The binder studied here covers a largely helical surface of ribosome-binding factor A from Ruthia magnifica subsp. Calyptogena magnifica, where a hydrophobic patch lies among lysines, arginines and neighboring loops.

Target sequence: MLEQTSYRVERISELIRRELTLLLKTTTKDPRLSGVMITDVLASRDLSSAKVFYTVTKEDRTVVEPILSKASGFFRSRLSKTLDLRHTPALGFIFDSASNTGARIEQLLSKL

Starting antibody Fv: VH: EVQLVQSGAEVKKPGSSVKVSCKASGYDFSDYATSWVRQAPGQGLEWMGVILPVLGTINYAQKFQGRVTITADESTSTAYMELSSLRSEDTAVYYCARLDYEGGDAFDYWGQGTLVTVSS VL: NFMLTQPHSVSESPGKTVTISCTRSSGKFRKKDGQWYQQRPGSAPTTVIYELNKRPSGVPDRFSGSIDSSSNSASLTISGLKTEDEADYYCQSEDSTIGGYVFGGGTKLTVL

The predicted pose of the binder on its target:
Amino acid sequence: MLEQTSYRVERISELIRRELTLLLKTTTKDPRLSGVMITDVLASRDLSSAKVFYTVTKEDRTVVEPILSKASGFFRSRLSKTLDLRHTPALGFIFDSASNTGARIEQLLSKL
Amino acid sequence: EVQLVQSGAEVKKPGSSVKVSCKASGYDFSDYATSWVRQAPGQGLEWMGVILPVLGTINYAQKFQGRVTITADESTSTAYMELSSLRSEDTAVYYCARLDYEGGDAFDYWGQGTLVTVSS
Amino acid sequence: NFMLTQPHSVSESPGKTVTISCTRSSGKFRKKDGQWYQQRPGSAPTTVIYELNKRPSGVPDRFSGSIDSSSNSASLTISGLKTEDEADYYCQSEDSTIGGYVFGGGTKLTVL
Repeated sequence: MLEQTSYRVERISELIRRELTLLLKTTTKDPRLSGVMITDVLASRDLSSAKVFYTVTKEDRTVVEPILSKASGFFRSRLSKTLDLRHTPALGFIFDSASNTGARIEQLLSKL
Repeated sequence: EVQLVQSGAEVKKPGSSVKVSCKASGYDFSDYATSWVRQAPGQGLEWMGVILPVLGTINYAQKFQGRVTITADESTSTAYMELSSLRSEDTAVYYCARLDYEGGDAFDYWGQGTLVTVSS
Repeated sequence: NFMLTQPHSVSESPGKTVTISCTRSSGKFRKKDGQWYQQRPGSAPTTVIYELNKRPSGVPDRFSGSIDSSSNSASLTISGLKTEDEADYYCQSEDSTIGGYVFGGGTKLTVL
């Protein structure tokens, strides 16, 4: 029971991460967002919300954070059309402070 | 109350351009996308394009690519649609409509429409 | 890059039920990706169904939406038909390849 719930939440979190990464690349034209990368997604157990962790390479996080927060409804709408979920999680964007090292950034780039 | 108020009817000659305005009120304009949809006399609805100011994104229907320009002025909460190289086939009512992302991308509010007549 | 096909016209007597179809030419209707609009003569369209089967506030529950995956079509059903329902009806779906939208050709409903 707990094992099945953890597996489902992990799978959905990874689907969200992949879809948001694609959406960020394909739908944003604002140059302030060009250096934003999604590092991880942690969906809640009931799938009501998801924490979306990100890094920045060009702009200060104080410039990027308000834009991502304001656009969260748009990203959620796109996810609701592509994911096979009864309820699409609300998105919260969180700066990934633990990933400011060059090794972490290089790891994320190698997965592109 | 949400309202979209469009500029008045226009009569244009072939080869000219028209710019239709759409002033939004009753909501935070930058939180929503605005689409343009036209309807020729006796015909159906035809989507032309959309602007999403928060991400700086503008998408056009392929049919209108190169002739349509959609812009927005967030300080006046106004969207604009400009159609160039007008032909008689462009005679239509032009609507602006608000997209509600959290409402399934429904066009939940529409302007009153602007009749553009192209004749020589 | 697809078409939405609707019957050109339908008619039915007051008090009866009518169903208007909307068939997608390629690709399946995605979850929550389907809207229906009512347009009375001389007026702008108004939403009667969104996300395939949901009603906006103020739309009577005699309006309902459904999907039939075997025929790849969405349907608008109006029960207890009233003369005020006489209008043109349009379906709409997203074209994710361009980040845009497609309307059906429209259906004229006559209430006799």

H: and L: mark the binder's heavy and light chains, each numbered sequentially, and target residues have no prefix. All structures and outcomes are computed rather than measured, reflecting how a structure prediction model rates each mutant's interface. Each mutant is made from and compared with the parent sequence, the best design so far.

## Heavy position 30

What does H:S30W, a large aromatic in CDR-H1, do? Predicted affinity is higher, and the change is kept. The serine's hydrogen bond to Lys70 disappears, and tryptophan finds no lasting partner. Nearby, H:Asp31 trades its Lys70 salt bridge for packing, and H:Val54 reaches Ile67, so the benefit may be indirect.

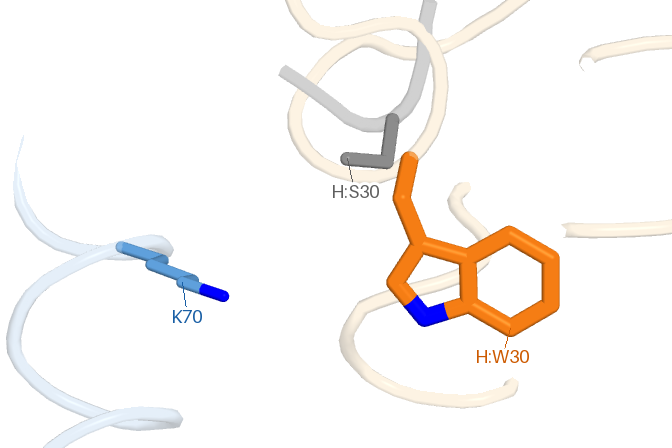
H:S30W beside Lys70, with the old side chain gray, the new one orange and target residues blue. In every panel, a dashed line is a polar contact in that particular model; only those that persist from model to model count as bonds in the text.

## Two heavy-chain loops

How do H:L52K, H:L55V and H:T57I in CDR-H2 fare with H:Y101A in CDR-H3? The mutant comes out far behind in the prediction, and the model cannot place it reliably. In the parent sequence, both leucines and the tyrosine lie against Phe74, while the threonine hydrogen-bonds to the Thr27 backbone. Shrinking this hydrophobic cover while adding a charge is a plausible cause.

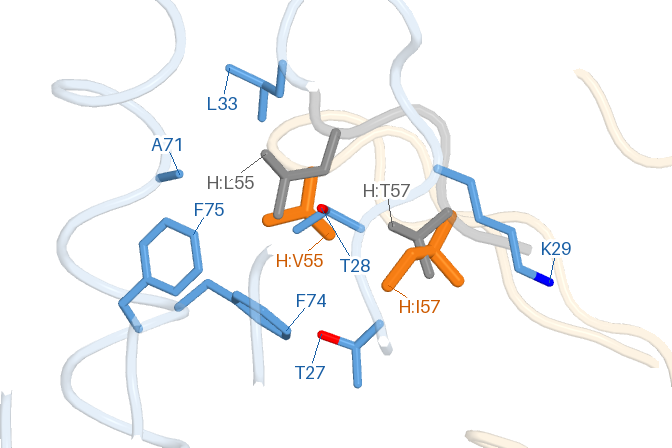
H:L55V and H:T57I with Thr27, Thr28, Phe74 and Phe75.

## An acid out, a base in

What follows from H:D31A in CDR-H1 plus L:G99R in CDR-L3? The pair is predicted to be advantageous and joins the parent sequence. Alanine still rests against Lys70, which gains a salt bridge from H:Asp28 and packing from H:Trp30. The arginine replaces a glycine with no stable contact and puts positive charge near Arg78, which is normally unfavorable. The gains around Lys70 may outweigh this, but neither change is tested alone.

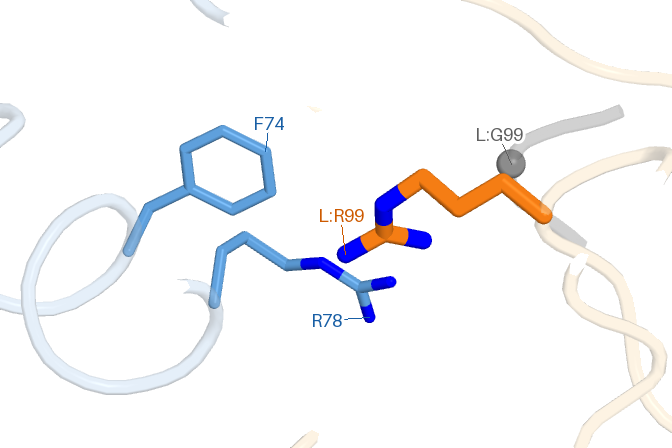
L:G99R with Phe74 and Arg78.

## Changes across three loops

Where does the design stand after H:A33Q in CDR-H1, H:Y101H in CDR-H3, and L:S96L and L:G100H in CDR-L3? It comes out ahead in the prediction, and all four carry forward. H:Gln33 meets Phe74 and L:Leu96 meets Lys81, where their shorter predecessors lack steady contacts. H:His101 keeps the tyrosine's contact with Gly73 but loses Phe74 and Ser77, and L:His100 remains unengaged. Longer reach at heavy 33 and light 96 may explain the gain, though the credit cannot be divided.

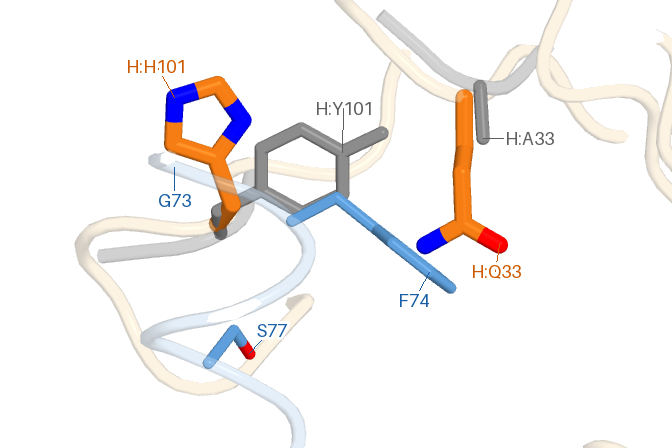
H:Y101H and H:A33Q with Gly73, Phe74 and Ser77.

## Size and charge

What if H:D28Y and H:A31Q in CDR-H1 accompany H:V54W in CDR-H2 and L:R99D in CDR-L3? By the model, this mutant is far less likely to bind, and no dependable complex emerges. Tyrosine cannot keep the aspartate's salt bridge to Lys70, and the larger side chains may crowd Ile67, Lys70 and Ala71. An aspartate near Arg78 looks attractive but does not rescue the set.

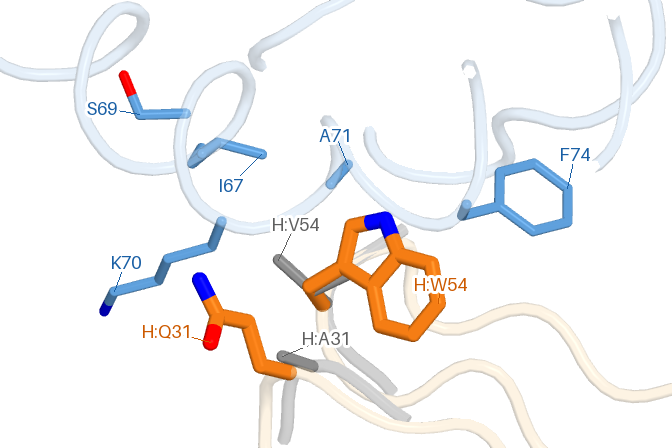
H:V54W and H:A31Q with Ile67, Lys70 and Ala71.

## Light position 99

Does L:R99W in CDR-L3 make a difference? Predicted affinity is about the same, so the parent sequence stays. Tryptophan removes the positive charge beside Arg78, keeps the packing there and also touches Thr27 and Phe74. These seemingly better contacts do not explain the flat result.

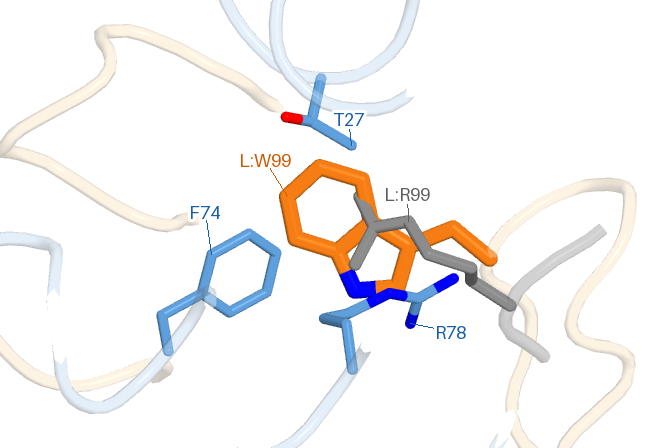
L:R99W with Thr27, Phe74 and Arg78.

## Histidine at light 31

How does CDR-L1 respond to L:K31H? The change is predicted to be tolerated, without a clear gain, and is not kept. Histidine lies against Asp84 as lysine does and adds hydrogen bonds to it. Such bonds may do little more than replace bonds to water.

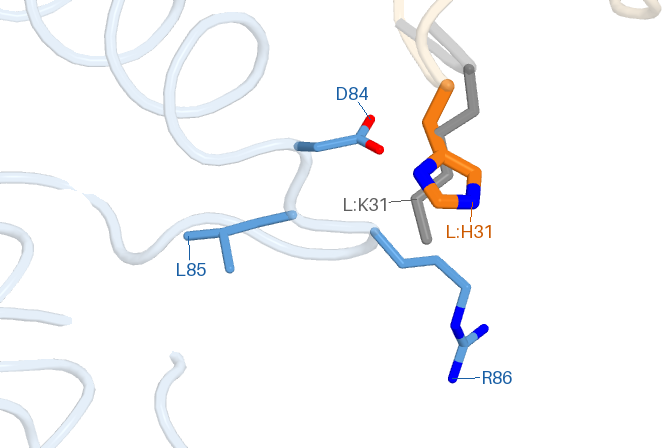
L:K31H with Asp84, Leu85 and Arg86.

## Arginine at heavy 55

What happens when H:L55R puts a charge into CDR-H2? Predicted affinity is far lower. Leucine nestles among Thr28, Ala71, Phe74 and Phe75, its backbone hydrogen-bonded to that of Lys29. The mutant docks differently, with arginine forming salt bridges to Glu10 and Glu14. The original, largely nonpolar pocket probably cannot accommodate a long charged side chain.

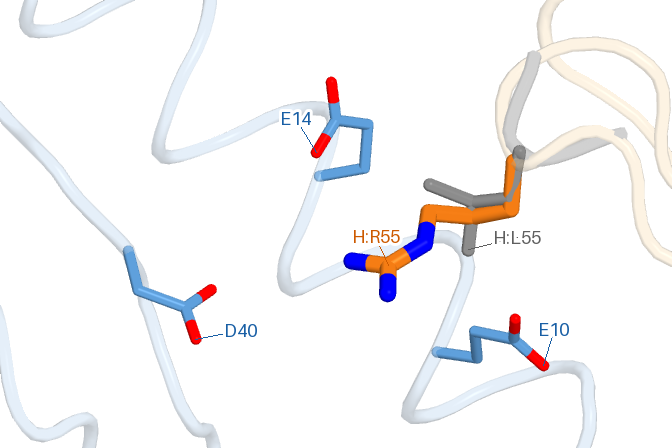
H:L55R with Glu10, Glu14 and Asp40, the old binder laid onto the new pose.

## Tyrosine at heavy 55

And an uncharged ring at the same position, H:L55Y? This too falls far behind in the prediction. Tyrosine retains the leucine's packing partners, adds Leu24, Thr27 and Leu33, and hydrogen-bonds to the Leu23 backbone. Its own backbone bonds to Thr28 instead of Lys29. The ring may shift the loop unfavorably, and extra contacts need not mean a better fit.

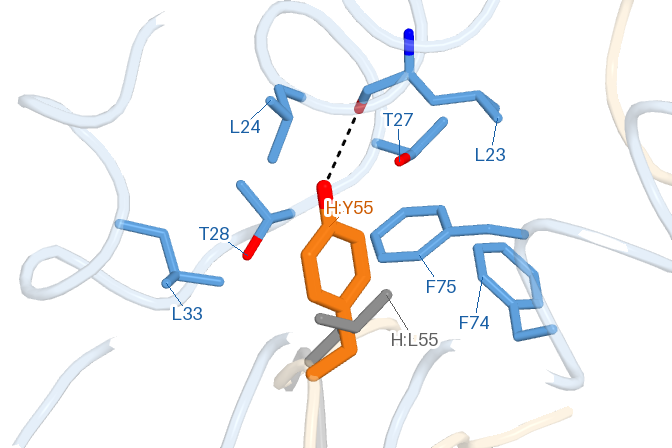
H:L55Y with Leu23, Leu24, Thr28, Phe74 and Phe75.

## Proline at light 31

Does stiffening CDR-L1 with L:K31P matter? The mutant is about level in the prediction and is not adopted. Proline only grazes Asp84, against which lysine packs. Together with the histidine result, this suggests that the contact contributes little.

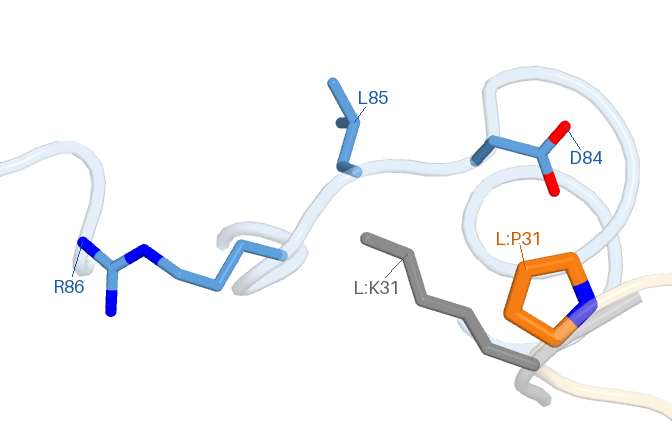
L:K31P with Asp84, Leu85 and Arg86.

## Rearranging polar groups

What comes of H:L55Q and H:G56E in CDR-H2, H:D105R in CDR-H3 and L:R30Y in CDR-L1? The combination is predicted to be severely damaging, leaving the binder's placement uncertain. In the parent sequence, H:Asp105 forms salt bridges with Arg78 and Lys81 and a hydrogen bond with Ser77. Arginine there probably meets repulsion, while glutamine makes the pocket-filling residue polar. H:Gly56 and L:Arg30 only brush the target, but no single change can be blamed.

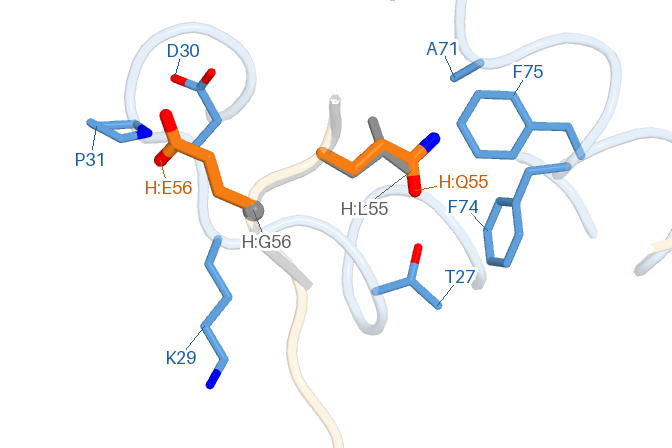
H:L55Q and H:G56E with Lys29, Asp30, Phe74 and Phe75, the mutant laid onto the earlier design's pose.

## Exchanging rings

How do H:W30A and H:L52F combine with L:K31P and the CDR-L3 change L:Y101L? The model finds this mutant less likely to bind. Alanine loses the tryptophan's packing on Lys70, while phenylalanine keeps Phe74 and adds Ala71. Proline touches Asp84, leucine drops a faint Arg78 contact, and the H:Gly104 backbone loses its bond to Lys81. Both light-chain changes also occur in neutral mutants, so the heavy-chain pair is the likelier cause.

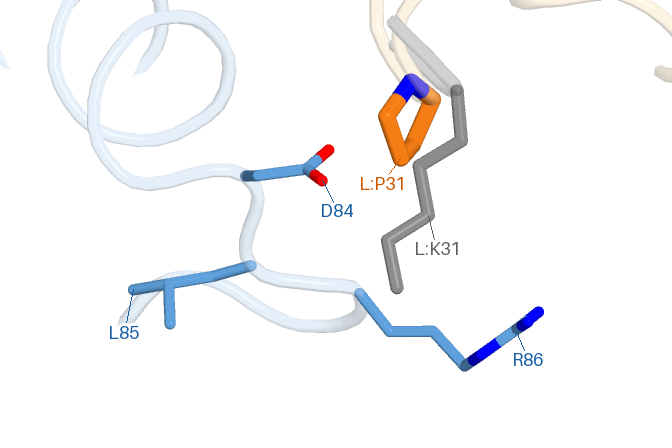
L:K31P in this combination, with Asp84, Leu85 and Arg86.

## One heavy, three light changes

What is the effect of H:V54L with L:R30S, L:R99M and L:Y101L? Predicted affinity hardly moves, and the parent sequence stands. H:Leu54 covers Ile67, Lys70 and Ala71 as valine does. Serine bonds to the Lys81 backbone, and methionine spreads from Arg78 to Thr27 and Phe74. However, H:Trp30 and H:Ala31 lose their hold on Lys70, so gains and losses may cancel.

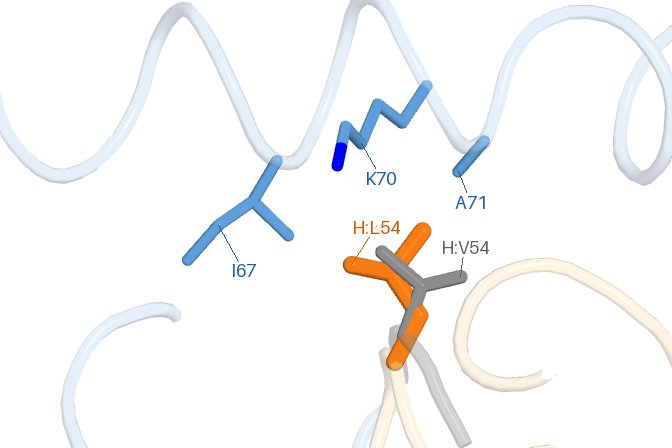
H:V54L with Ile67, Lys70 and Ala71.

## Heavy positions 33 and 56

What about enlarging CDR-H1 and CDR-H2 residues with H:Q33F and H:G56Q? This mutant comes out behind in the prediction. Phenylalanine preserves the Phe74 contact. H:Gln56 leans on Asp30, whereas glycine just skims Lys29, and neighboring H:Thr57 loses Thr27. The loop may need glycine's flexibility, although either change could be responsible.

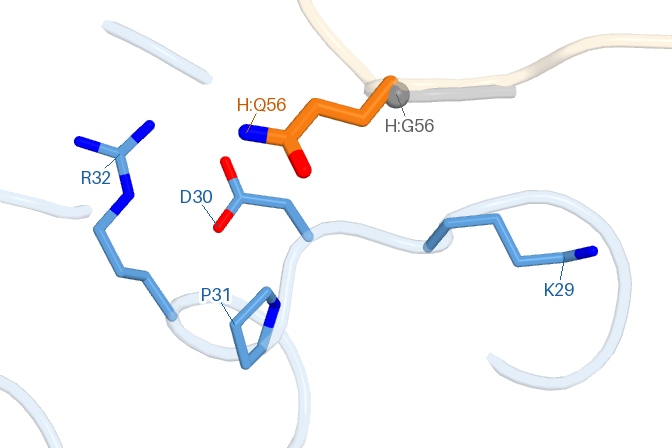
H:G56Q with Lys29, Asp30, Pro31 and Arg32.

## Light position 30

Does L:R30N in CDR-L1 shift the balance? The mutant is about as likely to bind, by the model, and is not kept. Asparagine replaces the arginine's glancing contacts with packing on Lys81 and a hydrogen bond to its backbone. Meanwhile L:Lys31 leaves Asp84 and L:Lys32 leaves Ser80, perhaps offsetting the gain.

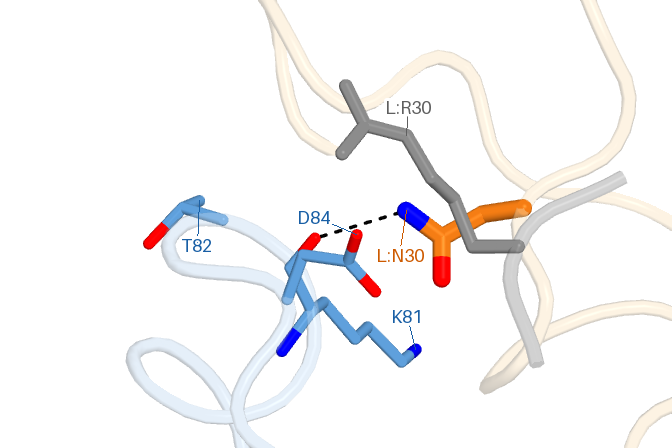
L:R30N with Lys81, Thr82 and Asp84.

## What the predictions favor

The best design carries H:S30W, H:D31A, H:A33Q, H:Y101H, L:S96L, L:G99R and L:G100H. Its predicted affinity is far higher than the starting design's, and its interface is modelled with confidence.

Final sequence: VH: EVQLVQSGAEVKKPGSSVKVSCKASGYDFWAYQTSWVRQAPGQGLEWMGVILPVLGTINYAQKFQGRVTITADESTSTAYMELSSLRSEDTAVYYCARLDHEGGDAFDYWGQGTLVTVSS VL: NFMLTQPHSVSESPGKTVTISCTRSSGKFRKKDGQWYQQRPGSAPTTVIYELNKRPSGVPDRFSGSIDSSSNSASLTISGLKTEDEADYYCQSEDLTIRHYVFGGGTKLTVL

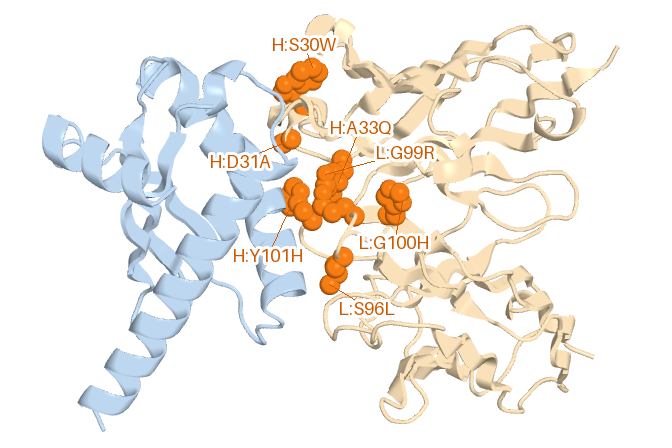
The final complex, with the target pale blue, the binder pale orange and side chains that differ from the start as orange spheres.

The predictions favor a binder that covers the Phe74 patch with moderately sized hydrophobic side chains. The clearest case is H:Leu55, where both arginine and tyrosine are strongly disfavored. H:Leu52, H:Val54 and H:Gln33 extend that cover.

The target's basic residues are met by acids and packing together. H:Asp105 and L:Glu94 pair with Arg78 and Lys81, with L:Leu96 lying against Lys81. H:Asp28 pairs with Lys70, flanked by H:Trp30 and H:Ala31. Light positions 30, 31 and 99 accept varied side chains with little predicted effect.

The combined mutants suggest, less certainly, that a design should avoid removing those acids, putting charge on the hydrophobic patch or crowding CDR-H2 with much larger side chains.